Scientist: The target is a DUF4185 domain-containing protein from Eurotiales: MRYSVYGGVVVDDIAYLYGKNAAGTVGLAQVPAASITDKSAYQYYVDGAWTSTIPGVNDTGVGPTNASAGGQGTYYYSSVWDLYVWIGQAGISVAPDCFITTTPAPKGPWATLVKFYSADYISWSYTLQAHPGLLANSSENAIYLSYVVYDSGLYWTPLIYVQWES

The starting design is an 83-residue minibinder: GHRPKVRITPLSAFKFSGDFDDDFDDDLKKFKKKLVKILGMTEKAARELLRAIAKTAAEALGPEEREELQKKVEEFLSMDIFQ

Co-folded model of the target and the binder:
């Protein structure tokens, strides 16, 4: 399990790091933010509890469910919703399908993933990234997204502004 | 289930070829100018966004092109500080 590959959030000086193993299982680790390079300080979320034993690739009950769609994305805190958010993709696609889920806490429960956007460009797209740091005001009910499109030797990185209306 | 209602506003895009042709630096300059002058970002925010976009675009490239993209963007940003 390679924790932090999927990103994470810091809550009350605890770093919560998401990872994915070779079998595609999404896991969660926690570590004091000040001890992020100390492997003995890590705990892993398994069967609804924190354990100091790193889970194996075939272990069941690893990590929270619905914490990502499986592809590239971003975890962040929304002060407007008072929730932790993941926005990202399920994988590489001809048009980016963008998914969102939320949780009151990094360990879950994460809400059912919802597709909220699909670009109408007919080429490969990937590496969706949310940019919460670009919001001028933390009370702004919106998010900036960027992603990469590749077509016949040309790269393009659209930037879009998403406003949540409900 | 629950599908949030959203409004999507396309803002801008940075475009480049994988061979990093003669227009690359000019395209970076035009993109950053749009972020600041049209979208109202601070210079600092625009630089941070360009750096973040370059990092994610680099993940889409092979190792040689990845290093080239990151080098060119950092060179652009370092020279732009003196303007």
């Amino acid at each position: 399990m390679r924790y932090s590959v999927y990103g994470g959030v810091v809550v009350d000086d605890i770093a919560y790091l998401y990872g994915k193993n070779a079998a595609g299982t999404v896991g969660l680790a926690q570590v004091p933010a000040a001890s992020i390079t100390d492997k003995s300080a890590y705990q892993y979320y398994v069967d609804g509890a924190w354990t100091s034993t790193i889970p194996g690739v075939n272990d069941t009950g690893v990590g929270p469910t619905n914490a990502s769609a499986g592809g590239q994305g971003t975890y962040y805190y929304s002060s407007v919703w008072d929730l932790y958010v993941w926005i990202g993709q399920a994988g590489i696609s001809v048009a980016p399908d963008c998914f969102i889920t939320t949780t009151p806490a990094p360990k879950g429960p994460w809400a059912t993933l919802v597709k909220f956007y699909s670009a109408d460009y007919i080429s490969w797209s990937y590496t969706l990234q949310a940019h919460p740091g670009l919001l001028a005001n933390s009370s702004e009910n919106a998010i900036y997204l960027s992603y990469v499109v590749y077509d016949s030797g040309l790269y393009w990185t659209p930037l879009i502004y998403v406003q949540w209306e409900s | 289930g629950h599908r949030p209602k959203v409004r999507i506003t396309p803002l801008s895009a940075f475009k480049f070829s994988g061979d990093f042709d003669d227009d690359f630096d000019d395209d970076l300059k035009k993109f950053k100018k749009k972020l600041v002058k049209i979208l109202g970002m601070t210079e600092k925010a625009a630089r941070e966004l360009l750096r973040a976009i370059a990092k994610t675009a680099a993940e889409a490239l092979g190792p040689e092109e990845r290093e080239e993209l990151q080098k060119k963007v950092e060179e652009f940003l370092s020279m732009d500080i003196f303007q």

Where do they meet?

Colleague: The binder's first strand pairs with the target's strand around Tyr155 to Gln163, while its second helix lies against target residues including Tyr126, Gln129, His131 and Ser146. Residues numbered above 100 are always the target's, and every change is in the binder. However believable they look, the structures and binding effects are computed, not measured.

Scientist: What does p.Ile8Val + p.Met41Phe do?

Colleague: It is predicted to strengthen binding, and becomes the running best. In the strand, Val8 keeps Tyr117 and Ile160 but lets go of Val162. In a loop, Phe41 retains methionine's contact with Leu134 and also reaches Tyr144. An aromatic ring plausibly suits that hydrophobic patch, though either change could be responsible.

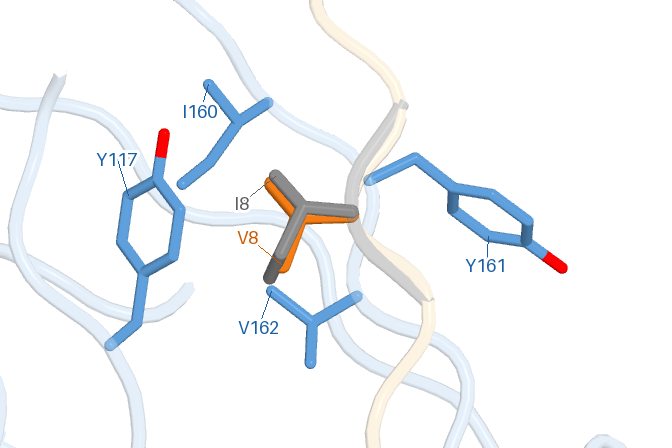
The p.Ile8Val change near target Tyr117, Ile160 and Val162, with the old side chain gray, the new one orange and target residues blue. Only one of the repeated predictions is pictured each time, with dashes for its possible hydrogen bonds; the text follows the consensus of the predictions, so the two can differ.

Scientist: And p.Pro10Glu + p.Ala57Glu on top of that?

Colleague: Predicted binding weakens greatly, so both are dropped. The original residues hardly touch the target. Glu10, in the strand, hydrogen-bonds to Tyr121 and contacts Ile160; Glu57, in the helix, meets Val148 and hydrogen-bonds to Thr157. However, Phe14 loses a hydrogen bond to Thr157, and Ile53 leaves Ser146. Crowding in a charged side chain may cost more than its new bonds repay.

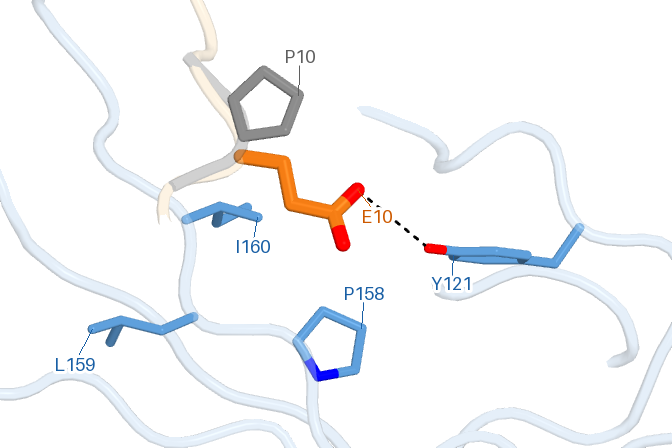
The p.Pro10Glu change with target Tyr121, Leu159 and Ile160.

Scientist: How about p.Lys15Met + p.Glu59Val?

Colleague: Predicted binding holds level, and neither is kept. Strand position 15 rests on Trp156 either way, suggesting that lysine's charge is dispensable. In the helix, Val59 settles against Thr127, which glutamate only grazes, to no evident benefit.

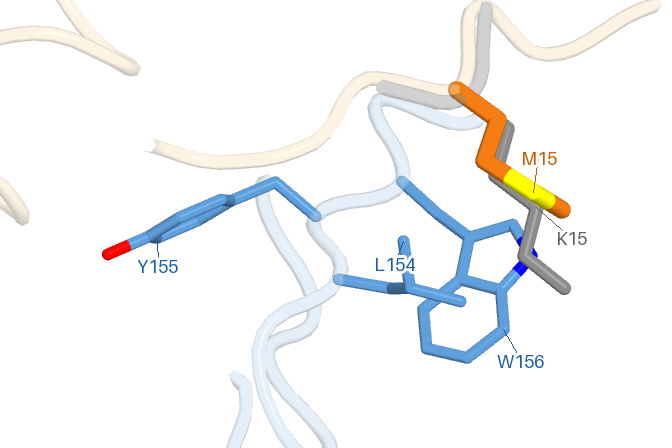
The p.Lys15Met change beside target Trp156.

Scientist: What comes of p.Val8Ile + p.Leu11Phe?

Colleague: That is predicted to weaken binding sharply and is discarded. Ile8 regains Val162. Further along the strand, Phe11 keeps leucine's contacts with Tyr144, Leu159 and Tyr161 but loses Ile160. A rigid ring may fit poorly there, although the reversal at position 8 could contribute.

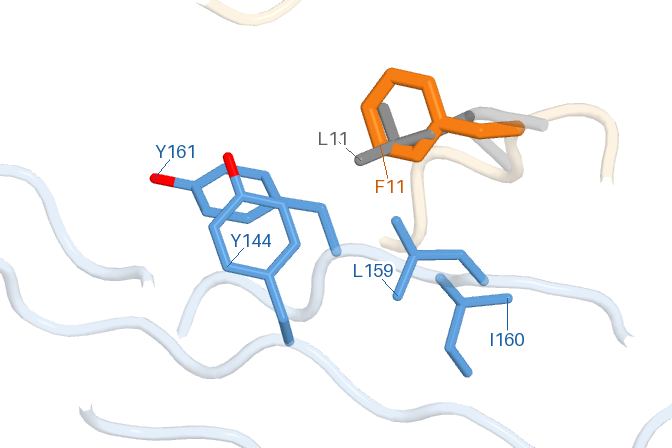
The p.Leu11Phe change among target Tyr144, Leu159, Ile160 and Tyr161.

Scientist: What about p.Leu61Gln alone?

Colleague: Binding is predicted to weaken, so leucine stays. Both side chains lie against Tyr155 from the loop after the helix, but a polar amide is probably a poorer cover for that aromatic ring.

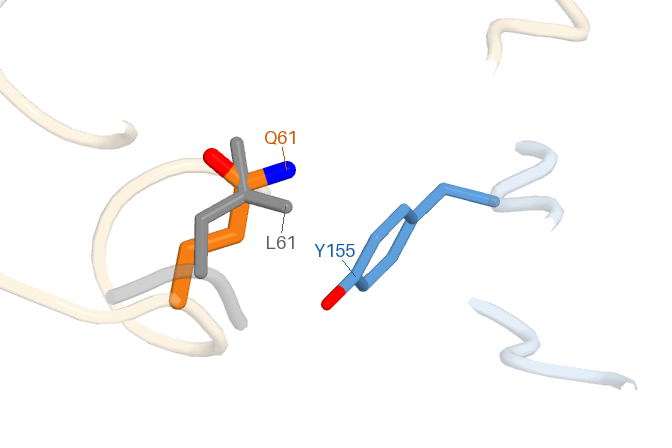
The p.Leu61Gln change next to target Tyr155.

Scientist: And p.Ala60Gly?

Colleague: This step is predicted to strengthen binding and joins the running best. Alanine, at the helix's end, presses on Tyr126, whereas glycine only brushes it. Nearby Ala57 gains a backbone hydrogen bond to Tyr126 and contact with Val148, though Pro4 leaves Phe116. Removing the methyl group seemingly lets the helix seat more closely.

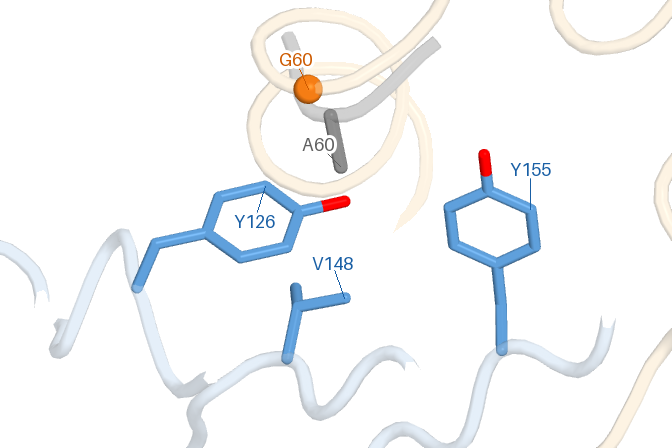
The p.Ala60Gly change with target Tyr126, Val148 and Tyr155.

Scientist: What follows from p.Lys5Val + p.Leu61Met?

Colleague: There is no real shift in predicted binding, so the running best stands. In the opening loop, Val5 preserves the backbone bond to Glu165 and packs against that residue. Met61 covers Tyr155 as leucine does, consistent with a preference for nonpolar side chains there.

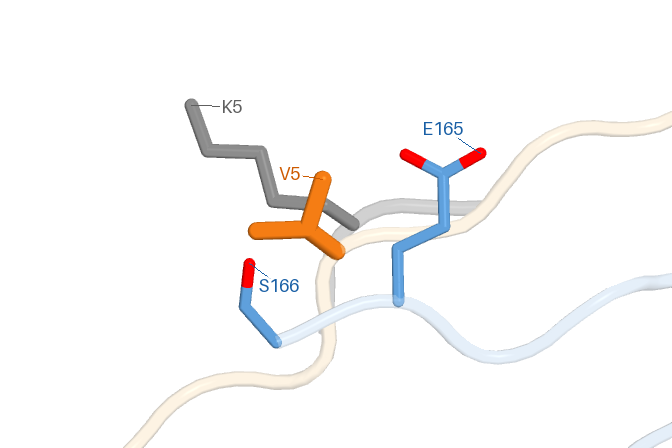
The p.Lys5Val change near target Glu165 and Ser166.

Scientist: What does p.Pro10Glu do by itself?

Colleague: It leaves predicted binding about the same and is not retained. Glu10 gains contact with Ile160 while Leu11 loses it. This points toward Glu57 as the trouble in the earlier pair, although the surrounding design now carries Gly60.

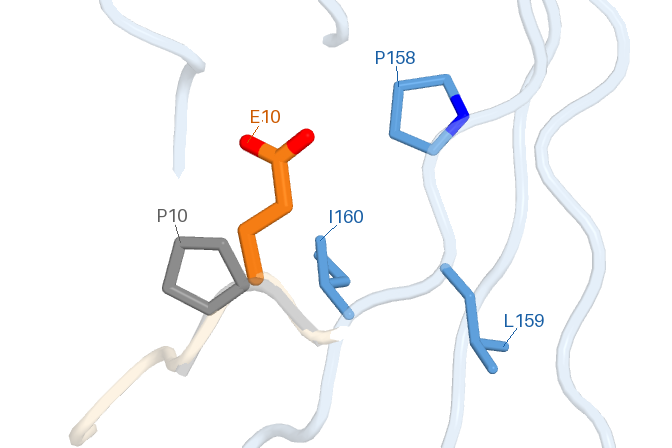
The p.Pro10Glu change alongside target Pro158, Leu159 and Ile160.

Scientist: And p.Val6Leu + p.Leu49Phe?

Colleague: Predicted binding is essentially unchanged, and both are set aside. Strand residue Leu6 meets Phe116, Val162 and Trp164, just as valine does. In the helix, Phe49 keeps His131, Leu134 and Leu159 and adds Ser146, which Ile53 gives up. The extra bulk seems merely to redistribute the packing.

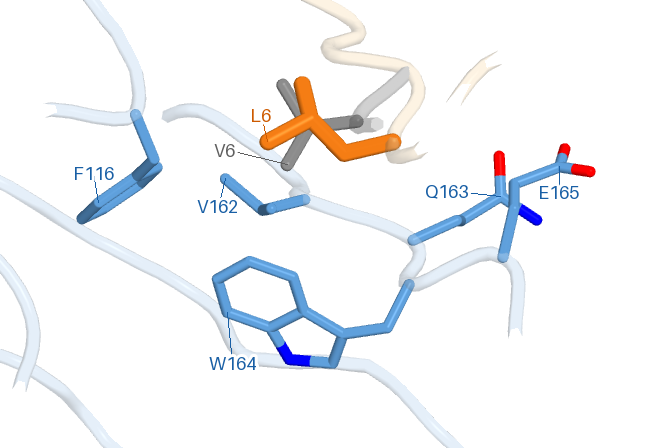
The p.Val6Leu change with target Phe116, Val162 and Trp164.

Scientist: How does p.Lys15Arg + p.Leu49Ala fare?

Colleague: It is predicted to weaken binding substantially, so it goes no further. Arg15 still lies on Trp156, but Ala49 loses His131 and Leu159, keeping only Leu134. Ala57 also slips from Tyr126 and Val148. Since position 15 tolerates methionine, an underfilled space at 49 is the likelier cause.

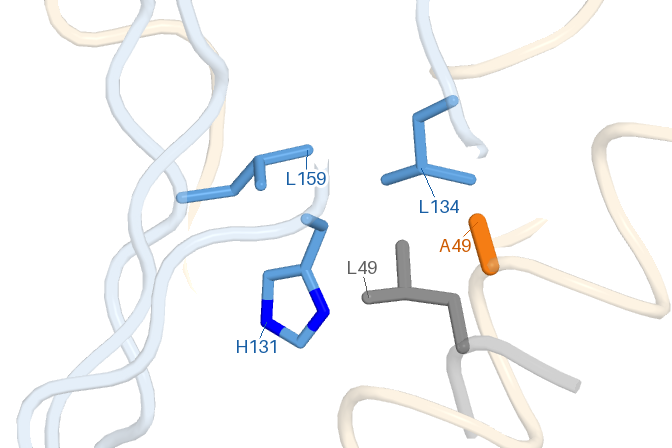
The p.Leu49Ala change facing target His131, Leu134 and Leu159.

Scientist: What about p.Lys15Pro + p.Ala57Thr?

Colleague: The binding prediction hardly moves, and neither carries forward. Pro15 largely releases Trp156. Thr57 keeps the backbone bond to Tyr126, trades Val148 for Tyr155 and hydrogen-bonds to Thr157. Phe14 and Gly18 lose hydrogen bonds to Thr157 and Gly153 respectively, so gains and losses may cancel.

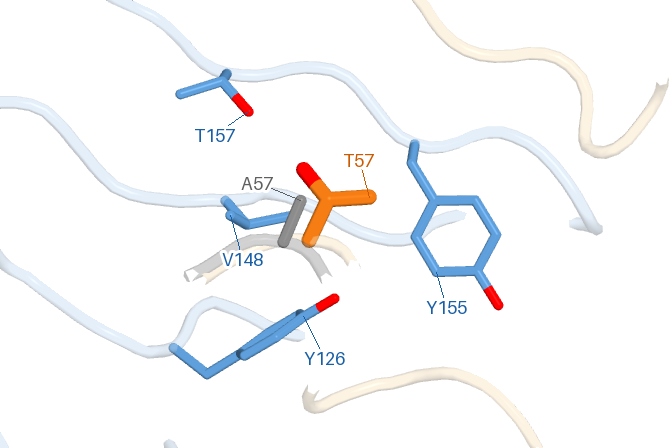
The p.Ala57Thr change among target Tyr126, Val148, Tyr155 and Thr157.

Scientist: And p.Arg3Gln?

Colleague: That makes little difference to predicted binding, so arginine remains. In the opening loop it only skims Val114 and Lys115, and glutamine finds no lasting partner. The position appears peripheral.

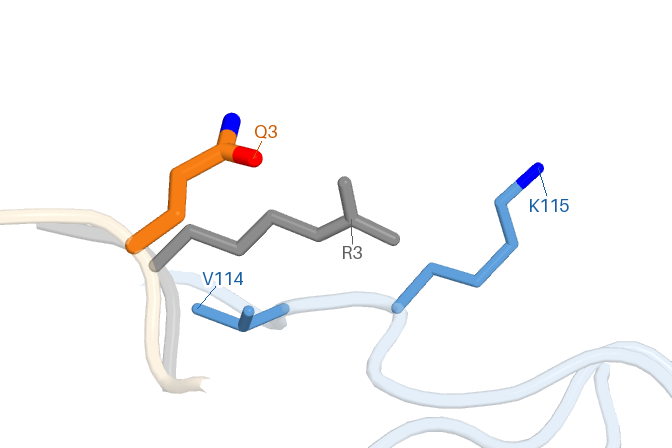
The p.Arg3Gln change near target Val114 and Lys115.

Scientist: What happens with p.Gly18Val + p.Ala57His?

Colleague: Binding is predicted to weaken markedly, and the pair is rejected. Val18, just past the strand, keeps its backbone bond to Gly153 and adds packing there and on Tyr155. His57 reaches Tyr155 and Thr157 but forfeits the bond to Tyr126. As in the step with Glu57, Phe14 loses a bond to Thr157 and Ile53 leaves Ser146. That repetition suggests crowding at 57, without clearing Val18.

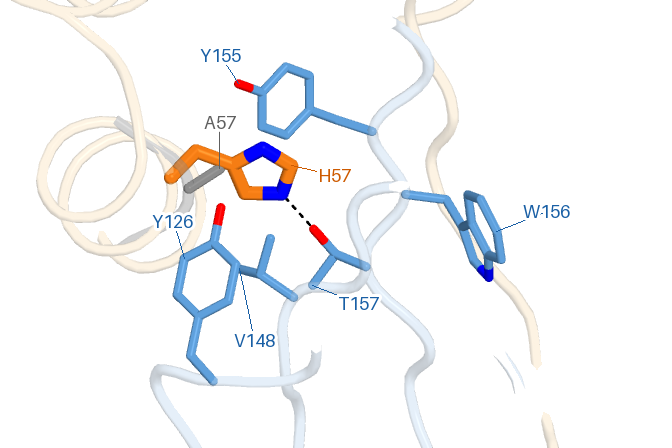
The p.Ala57His change with target Tyr126, Val148, Tyr155 and Thr157.

Scientist: And p.Ser12Ala + p.Thr56Gln?

Colleague: Together they are predicted to strengthen binding, giving a new running best. Strand residue Ala12 keeps serine's backbone pairing with Leu159. In the helix, Gln56 retains threonine's packing on Thr127 and Gln129, and adds hydrogen bonds to the backbones of Thr127 and Ser146 and to the Ser146 side chain. The longer reach of its amide is a plausible explanation, though neither change is tested alone.

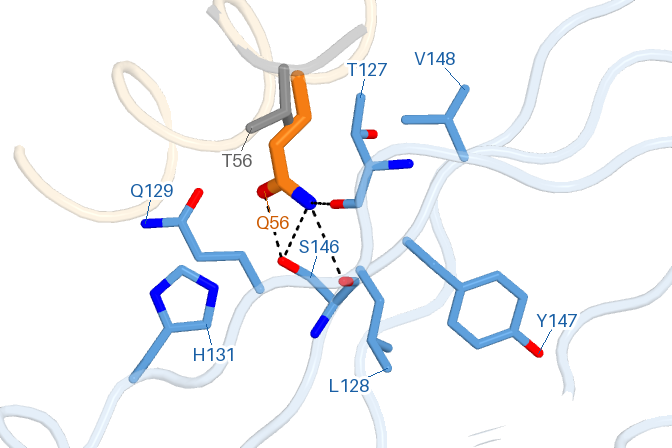
The p.Thr56Gln change among target Thr127, Gln129 and Ser146.

Scientist: What does p.Ala13Val + p.Phe14Trp bring?

Colleague: Predicted binding stays much as it is, so neither is adopted. Val13 packs on Trp156, Thr157 and Pro158, which alanine scarcely reaches. Trp14 keeps the backbone bonds to Thr157 and adds packing there. The contacts do not explain why these larger strand residues bring no gain.

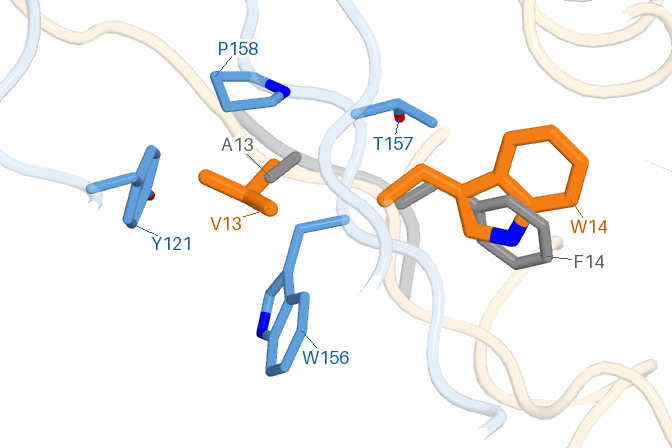
The p.Ala13Val + p.Phe14Trp changes beside target Trp156, Thr157 and Pro158.

Scientist: How about p.Lys5Arg + p.Gly18Ala?

Colleague: The pair is about neutral for predicted binding and is left out. Arg5 keeps the backbone bond to Glu165 but not lysine's packing against it, and Ala18 loses glycine's bond to Gly153. These contacts at the edges of the paired strand seem to matter little.

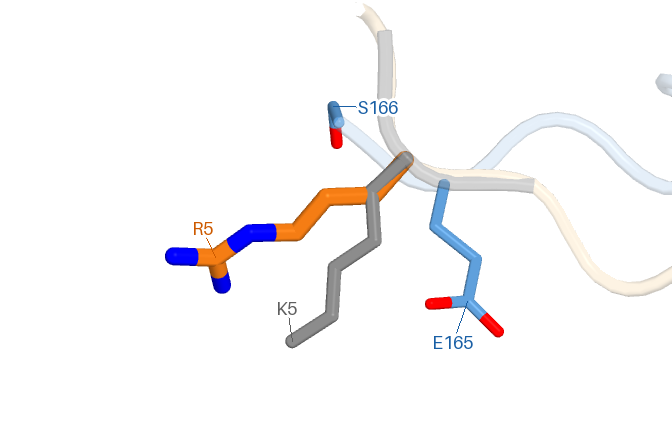
The p.Lys5Arg change by target Glu165 and Ser166.

Scientist: And p.Ser17Pro + p.Gln56Ile?

Colleague: It is predicted to weaken binding severely, so the running best stands. Ile56 packs on Thr127, Gln129 and Val148 but loses all of glutamine's hydrogen bonds, and Ala57 loses its bond to Tyr126. At the strand's end, Pro17 gives up serine's faint contact with Gly153 and Leu154, while Gly18 comes unpaired. Losing the polar network probably hurts, but proline may also distort the strand.

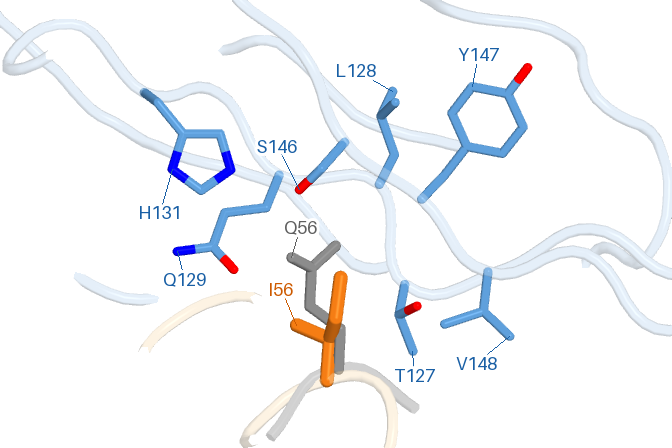
The p.Gln56Ile change with target Thr127, Gln129, Ser146 and Val148.

Scientist: Which design comes out best overall?

Colleague: The one carrying p.Ile8Val + p.Ser12Ala + p.Met41Phe + p.Thr56Gln + p.Ala60Gly. It has a confidently modelled interface and is predicted to bind far more strongly than the starting design.

Its sequence is: GHRPKVRVTPLAAFKFSGDFDDDFDDDLKKFKKKLVKILGFTEKAARELLRAIAKQAAEGLGPEEREELQKKVEEFLSMDIFQ

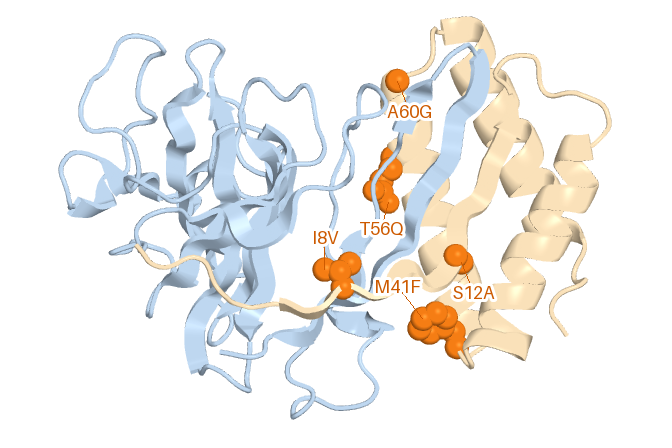
The whole final complex, with the target pale blue, the binder pale orange and side chains that differ from the start as orange spheres.

Scientist: So what does this target want from a binder?

Colleague: The predictions favor a strand whose backbone pairs along Tyr155 to Gln163, with aliphatic side chains at binder positions 6, 8 and 11 and an Arg7 salt bridge to Glu165. They favor phenylalanine at 41 against Leu134 and Tyr144, a sizeable hydrophobic residue at 49, Ile53 against Ser146 and Thr157, and a nonpolar residue at 61 on Tyr155. The helix does best with glutamine at 56 bonding to Thr127 and Ser146, a small residue at 57 and glycine at 60. Positions 3, 5, 10 and 15 look tolerant.

The predictions argue against glutamine at 61 and, less certainly because these come from paired changes, against phenylalanine at 11, alanine at 49, isoleucine at 56, glutamate or histidine at 57, and proline at 17 or valine at 18. Added contacts alone do not reliably improve predicted binding, especially when they displace existing ones.